# Shaping a minibinder for a Pontibacter SRPBCC protein

The target is an SRPBCC domain-containing protein from Pontibacter.

Target sequence: MQQKLIVTDQIKITAPAEKVWEVLTNPFYMRQWEEMPENFGDAHLQPGSIIEWEGFSRLTVTDFEPGKKLVLDVYLPTVELAPAAYDVSYLFELDEKDGSTQLNLTIGDFAPLPNAQGYYDMSVTFAANVTQKIKSLAEAIV

Starting binder sequence: MKNLDEEEIKERYVKLVKESGESFFLFLAAYEESLEAKKEGKSPYEFSSAPKGKRIFKAVFEN

In silico complex, binder last:
């Protein structure tokens, strides 16, 4: 029986979903909550967009519902498993009500990976930090 | 350079993610390379071709 290792975090953002979405998908804002690869460019994320750090890891946009849902599928080329043996993603979900937005962040499942606990522990810390940063950025947009 | 076990390596990477404004995904990749290097009895510097990898390994293994 395989135990799941999934990080979940959520935060209320006093901004419309459109502004939160801009923070998630515009490289100008993305660079402020996550360092982007050199030469990534300035284009907004699109379905199928790829973010790759010099052969370390690759993120692919596999689901894209503007203002609602963003999924980044994770590829780890140094893991000794076929890519089909794991399904790790970063799932961002937005739910706007009365001019504010709830952001839900789900990361995982790490359980099939050989270093699962380490990925999970790092992702717990990442989720806590990044949701606060995304909140601050979105709320600062005029 | 310290000779760290896997739990110590993990703890230092978790701390770096908490304290640094650097890329989480770069830390994730560097963590994986650190464990692979240890498994092979090699230096993590042998696995990283990126300049930022060297800085991360220094923070983990030389402090």
């Amino acid at each position: 029986m395989q135990q799941k290792l999934i990080v979940t975090d959520q935060i209320k953002i006093t901004a419309p979903a459109e502004k939160v979405w801009e923070v998630l998908t515009n490289p100008f804002y993305m660079r402020q909550w996550e360092e982007m690869p050199e030469n990534f460019g300035d284009a907004h994320l699109q379905p199928g967009s790829i973010i790759e750090w010099e052969g370390f890891s690759r993120l692919t946009v596999t689901d894209f519902e503007p203002g609602k849902k963003l999924v980044l599928d994770v590829y780890l080329p140094t893991v000794e498993l076929a890519p089909a043996a794991y399904d790790v993603s970063y799932l961002f979900e937005l739910d706007e009500k009365d001019g504010s937005t709830q952001l839900n962040l789900t990361i995982g499942d790490f359980a099939p990976l050989p270093n699962a606990q380490g990925y999970y522990d790092m992702s717990v810390t990442f989720a806590a930090n990044v949701t606060q940063k995304i909140k601050s950025l979105a709320e600062a947009i005029v | 350079m310290k000779n760290l076990d896997e739990e110590e390596i993990k703890e230092r990477y978790v701390k770096l993610v908490k304290e640094s404004g650097e890329s989480f995904f770069l830390f994730l990749a560097a963590y994986e390379e650190s464990l692979e290097a240890k498994k092979e009895g090699k230096s993590p510097y042998e696995f990283s071709s990126a300049p930022k990898g060297k800085r991360i390994f220094k923070a983990v293994f030389e402090n």

All structures and effects on binding described here are computed rather than measured.

## 1. E to Y at position 32

In the binder's second helix, E32 rests against target T78 and hydrogen-bonds to target N115 and Y119. With tyrosine in its place, predicted binding is on par with that of the starting design, which remains the current lead.

Y32 contacts target L76 and Y119 and hydrogen-bonds to target S123. The binder also shifts, loosening the first helix's packing against target G118 and D121, so gains and losses may cancel.

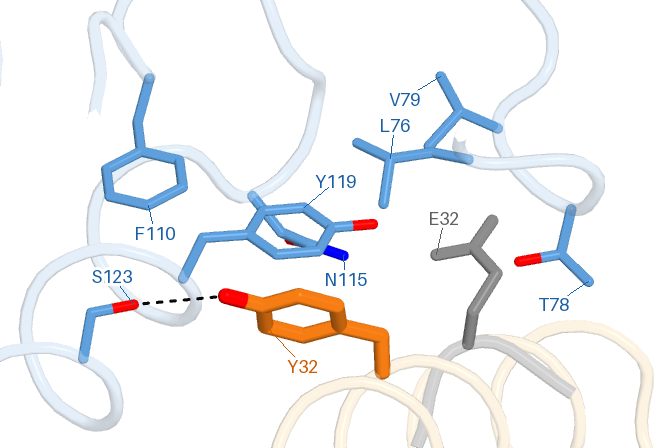
E to Y at position 32, with the old side chain gray, the new one orange, and target residues including L76, Y119 and S123 blue. Dashes in these pictures mark polar contacts in a single prediction; the text counts only contacts that most of the models share.

## 2. L to K at position 28

Binder L28, in the second helix, lies against target Y119 and M122. The lysine variant is predicted to bind the target worse and is set aside.

No reliable bound arrangement emerges. A likely reason is that burying a charge among these largely nonpolar side chains strips it of water without supplying a partner.

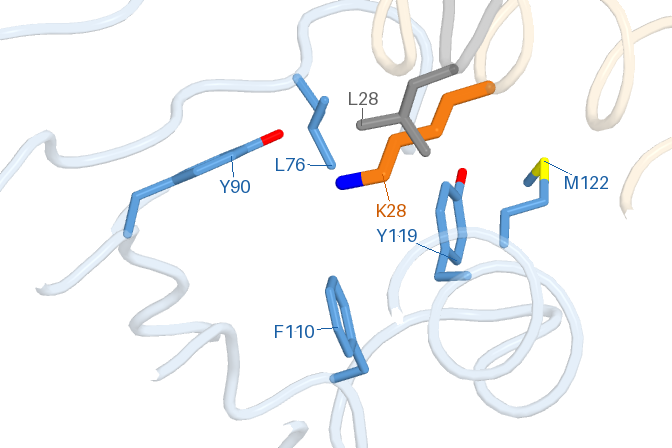
L to K at position 28, near target L76, Y119 and M122.

## 3. E to I at position 32

This change removes the binder carboxylate that hydrogen-bonds to target N115 and Y119. Introducing isoleucine keeps the predicted affinity about level, and the current lead stands.

I32 settles against target L76 and Y119. Nonpolar contact appears to make up for the missing hydrogen bonds.

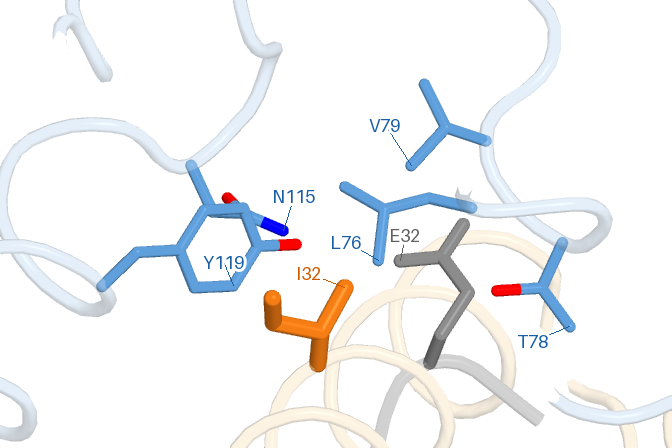
E to I at position 32, among target L76, T78, N115 and Y119.

## 4. E to Q at position 22 and Y to F at position 31

Binder E22, in the loop after the first helix, sits near the like charge of target E35, while Y31 in the second helix touches target G118 and M122. Modeling suggests that with both changes the binder retains its affinity. Neither is carried forward.

Q22 contacts target E34 and hydrogen-bonds to the backbone of target R31. F31 keeps the old ring's partners and adds target N115. The contacts do not explain why these additions bring no net gain.

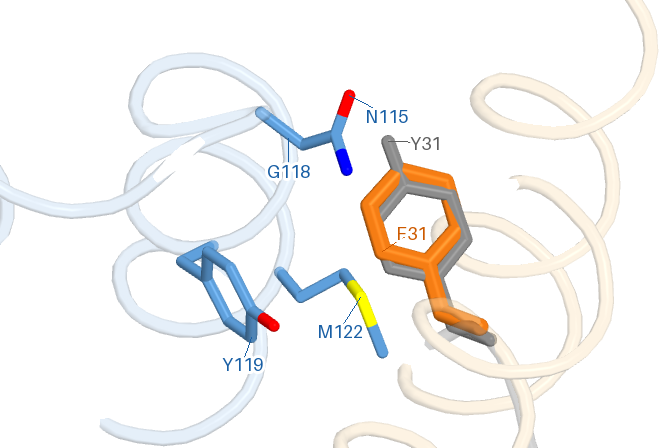
Y to F at position 31, beside target N115, G118 and M122.

## 5. E to K at position 36

E36, in the binder's second helix, holds its negative charge close to target E80. As far as binding goes, the change to lysine is predicted to be beneficial, and this variant becomes the current lead.

K36 forms a salt bridge with target E80, and binder S23 gains hydrogen bonds to target E34 and E35. Turning repulsion into attraction is the simplest explanation for the gain.

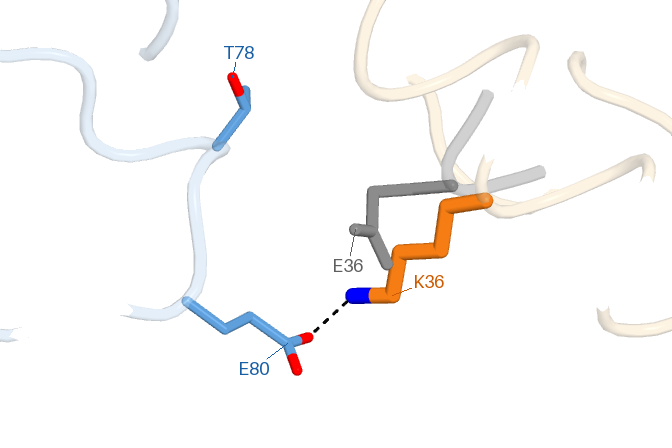
E to K at position 36, with target T78 and E80.

## 6. K to L at position 10 and E to L at position 32

Binder K10, in the first helix, touches target G118 and forms a salt bridge with target D121. Binder E32 contacts target T78 and V79 and hydrogen-bonds to N115 and Y119. Bearing both leucines, the binder is expected to bind less strongly, so the current lead is kept.

The variant cannot be placed on the target with confidence. Losing polar anchors on two helices at once may be too costly, but neither change can be blamed alone.

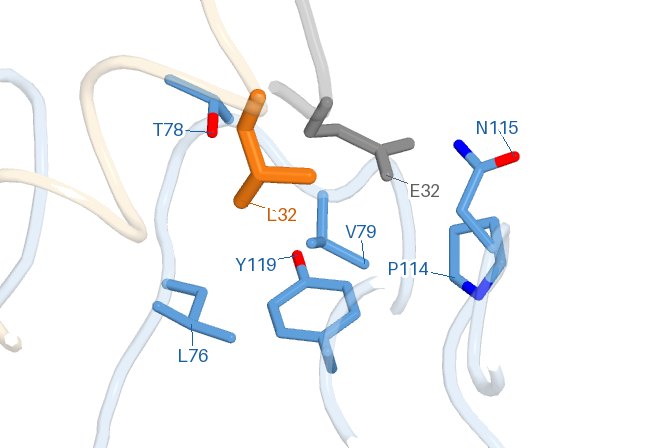
E to L at position 32, near target T78, V79, N115 and Y119.

## 7. F to E at position 25

Early in the second helix, binder F25 contacts target E34, W53, L59 and Y90. The glutamate variant's predicted binding is far stronger than that of the current lead, which it replaces.

E25 still lies against target W53 and Y90 and now hydrogen-bonds to S57 and Y90. Although lined with rings, this site offers hydroxyl groups that a phenylalanine side chain cannot satisfy. Pairing with them apparently outweighs the nearby negative charge of target E34.

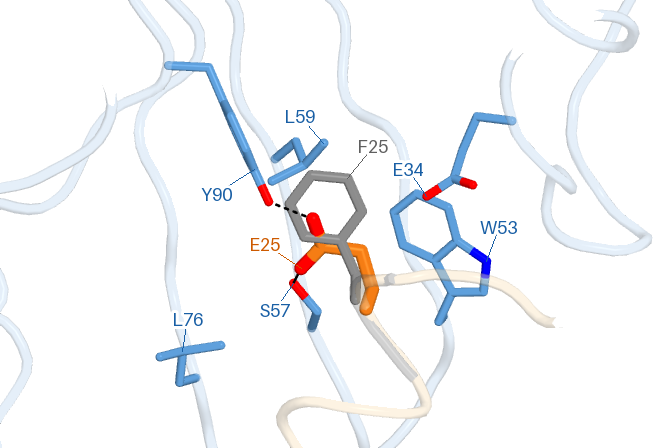
F to E at position 25, among target E34, W53, S57 and Y90.

## 8. Y to R at position 13

Y13, in the binder's first helix, leans on target M122. The arginine variant is predicted to bind far worse and is dropped.

The prediction yields no trustworthy placement. Target M122 is surrounded by several nonpolar and aromatic binder side chains, and a charge may disrupt that whole cluster.

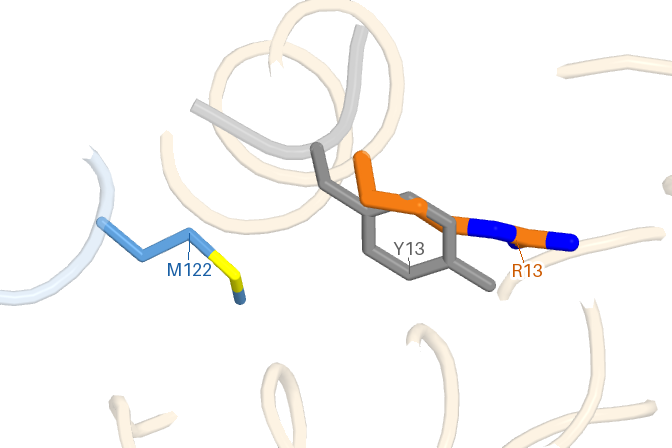
Y to R at position 13 beside target M122, with the variant laid onto the earlier design's pose.

## 9. E to F at position 32

Binder E32 still touches target T78 and V79 and hydrogen-bonds to N115 and Y119. Introducing phenylalanine lowers the predicted affinity, so glutamate stays.

F32 contacts target T78, V79 and P114 but makes no hydrogen bonds, and binder K36 loses one to the backbone of target T78. Tyrosine and isoleucine, tried in the starting design, both reached target L76 and Y119. Phenylalanine may suffer because it lacks that compensation.

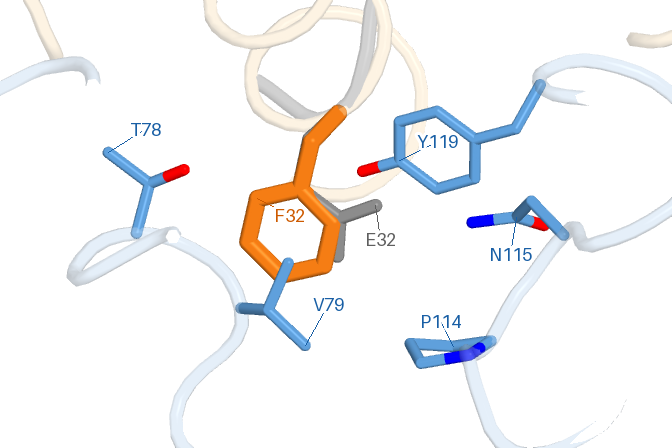
E to F at position 32, with target T78, V79, P114 and Y119.

## 10. G to M at position 53

G53, in the binder's third helix, has no consistent contact with the target. Modeling suggests that with methionine here the binder gains affinity, and the variant becomes the current lead.

M53 reaches target F56, a ring that binder A29 also touches. The long, flexible side chain probably helps by covering more of this nonpolar surface.

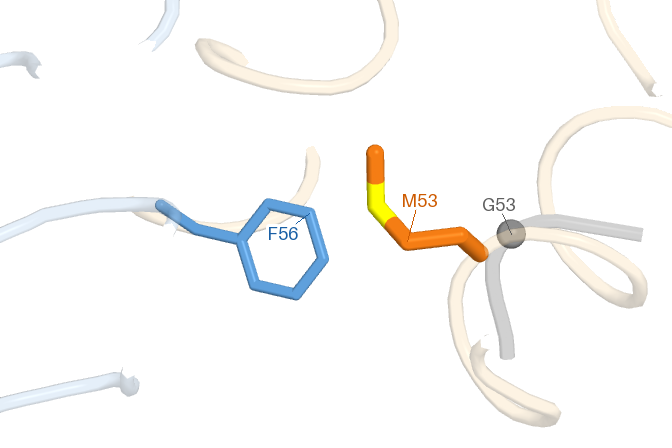
G to M at position 53, next to target F56.

## 11. E to I at position 33 and K to R at position 39

In the binder's second helix, E33 touches target T78 and K39 hydrogen-bonds to target N115. For predicted binding, the pair of changes is beneficial, and both enter the current lead.

I33 and R39 keep the same partners, so the contacts do not explain the gain. Isoleucine may suit the threonine's methyl group, or arginine may hydrogen-bond more favorably, but their contributions cannot be separated.

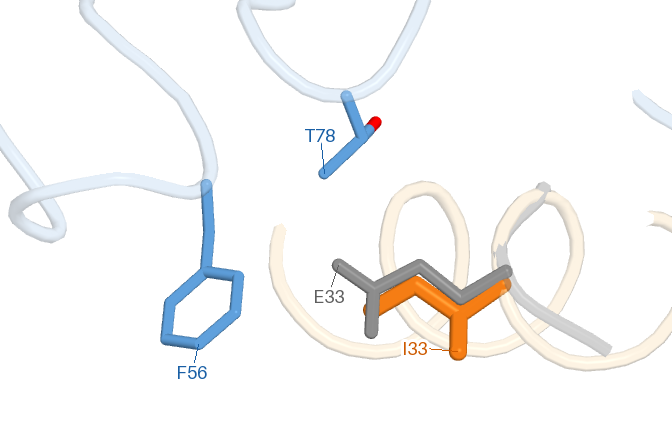
E to I at position 33, near target F56 and T78.

## 12. A to E at position 29

The small A29, in the binder's second helix, sits against target F56. Bearing glutamate here, the binder is predicted to bind less strongly, and alanine is retained.

E29 adds contact with target L76 and hydrogen bonds to target S57 and T78. Meanwhile, binder E25 loses its own bond to S57 and lies near the like charge of target E34. The two binder glutamates may compete, so that new contacts come at the expense of a better one.

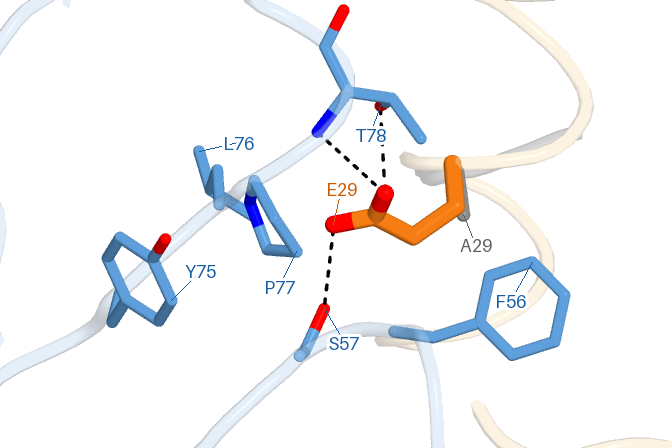
A to E at position 29, among target F56, S57, L76 and T78.

## 13. V to A at position 17 and F to L at position 24

Binder V17, in the first helix, touches target M122, T125 and F126. Binder F24, in the second, contacts target Y90, M122, S123 and F126 and has a backbone hydrogen bond to E34. The double variant's computed binding is weaker than that of the current lead, which stands.

L24 keeps all those partners, whereas A17 reaches only target M122, and binder V14 loses touch with that methionine. Shrinking two side chains together probably leaves this nonpolar patch underfilled.

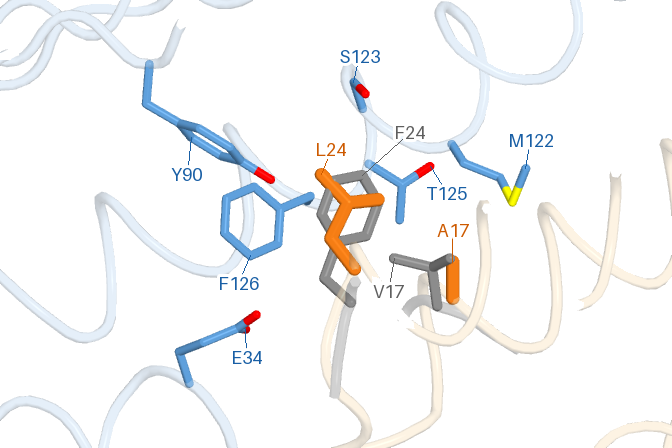
V to A at position 17 and F to L at position 24, with target Y90, M122, T125 and F126.

## 14. E to F at position 25

Binder E25 contacts target W53, S57, L59 and Y90, hydrogen-bonding to S57 and Y90. The variant restoring phenylalanine is predicted to bind worse and is not kept.

F25 packs into the same site and makes a backbone hydrogen bond to target S57, but both side-chain bonds are gone. This supports the inference from variant 7 that the site rewards a hydrogen-bond acceptor.

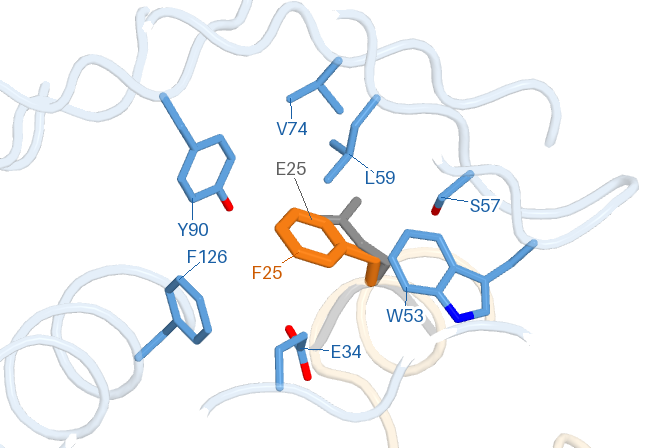
E to F at position 25, among target W53, S57, L59 and Y90.

## 15. F to L at position 24

Binder F24, which lies against target Y90, M122, S123 and F126, now changes alone. Introducing leucine leaves predicted affinity about the same, and the current lead keeps phenylalanine.

L24 holds on to target Y90, M122 and F126, though it loses S123 and the backbone bond to E34. A smaller hydrophobic residue seems sufficient. The loss in variant 13 therefore points to the alanine at position 17, alone or in combination with leucine.

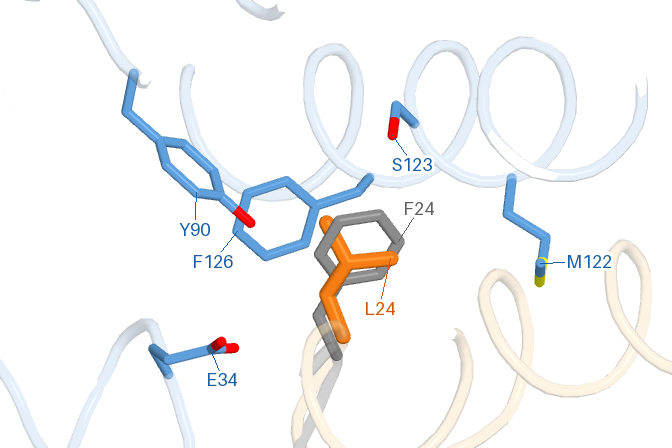
F to L at position 24, near target Y90, M122, S123 and F126.

## 16. E to P at position 22

The binder's loop residue E22 only grazes target E35. With proline there, modeling suggests that the binder retains its affinity, and the current lead is unchanged.

P22 contacts target W33, E34 and E35. Its neighbor S23 gains a hydrogen bond to target E35 but loses one to target W53, so the loop appears to trade interactions of similar value.

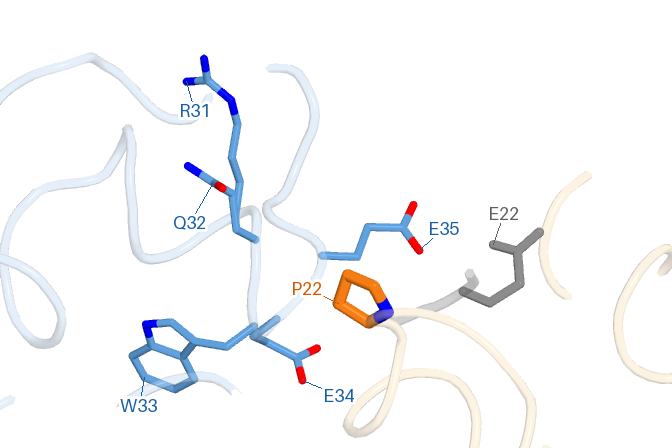
E to P at position 22 near target W33, E34 and E35, with the old binder laid onto the new pose.

## 17. G to R at position 21 and I to N at position 33

Binder G21, in the same loop, makes only glancing contact with target E35, while binder I33 rests on target T78. As far as predicted binding goes, the two changes together are neutral, and neither is adopted.

R21 forms no salt bridge with target E35, and N33 only brushes T78. Binder A29 and K36 pick up contacts with that threonine, which may offset the looser fit.

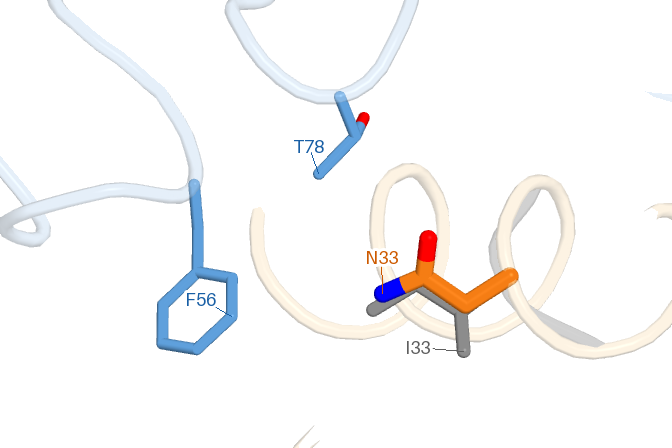
I to N at position 33, beside target F56 and T78.

## 18. K to R at position 10

Binder K10 touches target G118 and pairs with the negative charge of target D121. Bearing arginine instead, the binder is predicted to bind with essentially unchanged strength, so lysine stays.

R10 preserves the salt bridge and contacts target Q117 and G118. Either positive side chain seems to serve.

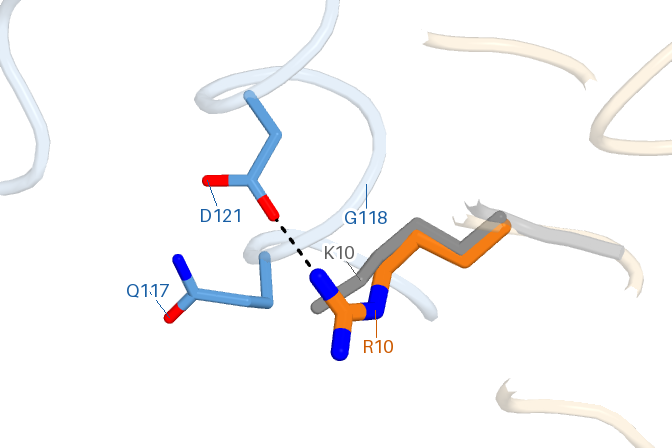
K to R at position 10, with target Q117, G118 and D121.

## What the target wants from a binder

The best design is variant 11, which differs from the start by carrying E25, I33, K36, R39 and M53. Its interface is modeled with confidence, and its predicted binding is far better than the starting design's.

Final binder sequence: MKNLDEEEIKERYVKLVKESGESFELFLAAYEISLKAKREGKSPYEFSSAPKMKRIFKAVFEN

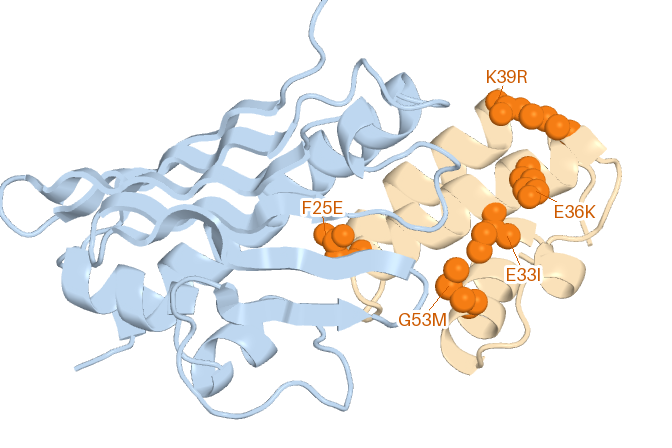
The final complex, with the target pale blue, the binder pale orange, and side chains that differ from the start as orange spheres.

The predictions favor a nonpolar core around target M122 and its neighbors Y119 and F126, supplied by binder Y13, V14, V17, F24, L28 and Y31. Leucine can serve at position 24. A second patch, target F56, is covered by binder L26, A29 and A50, with methionine preferred over glycine at position 53.

Around these patches, the predictions favor well-matched polar groups. Foremost is glutamate at binder position 25, accepting hydrogen bonds from target S57 and Y90. Positive residues at binder positions 36 and 10 pair with target E80 and D121, respectively. Binder I33 and R39 are favored as a pair, and position 32 accepts glutamate, tyrosine or isoleucine, each of which engages target Y119.

The changes to avoid in the binder, by these predictions, are a positive charge at position 13 or 28, glutamate at 29 or 36, phenylalanine at 25 or 32, leucine at both 10 and 32, and shrinking 17 and 24 together.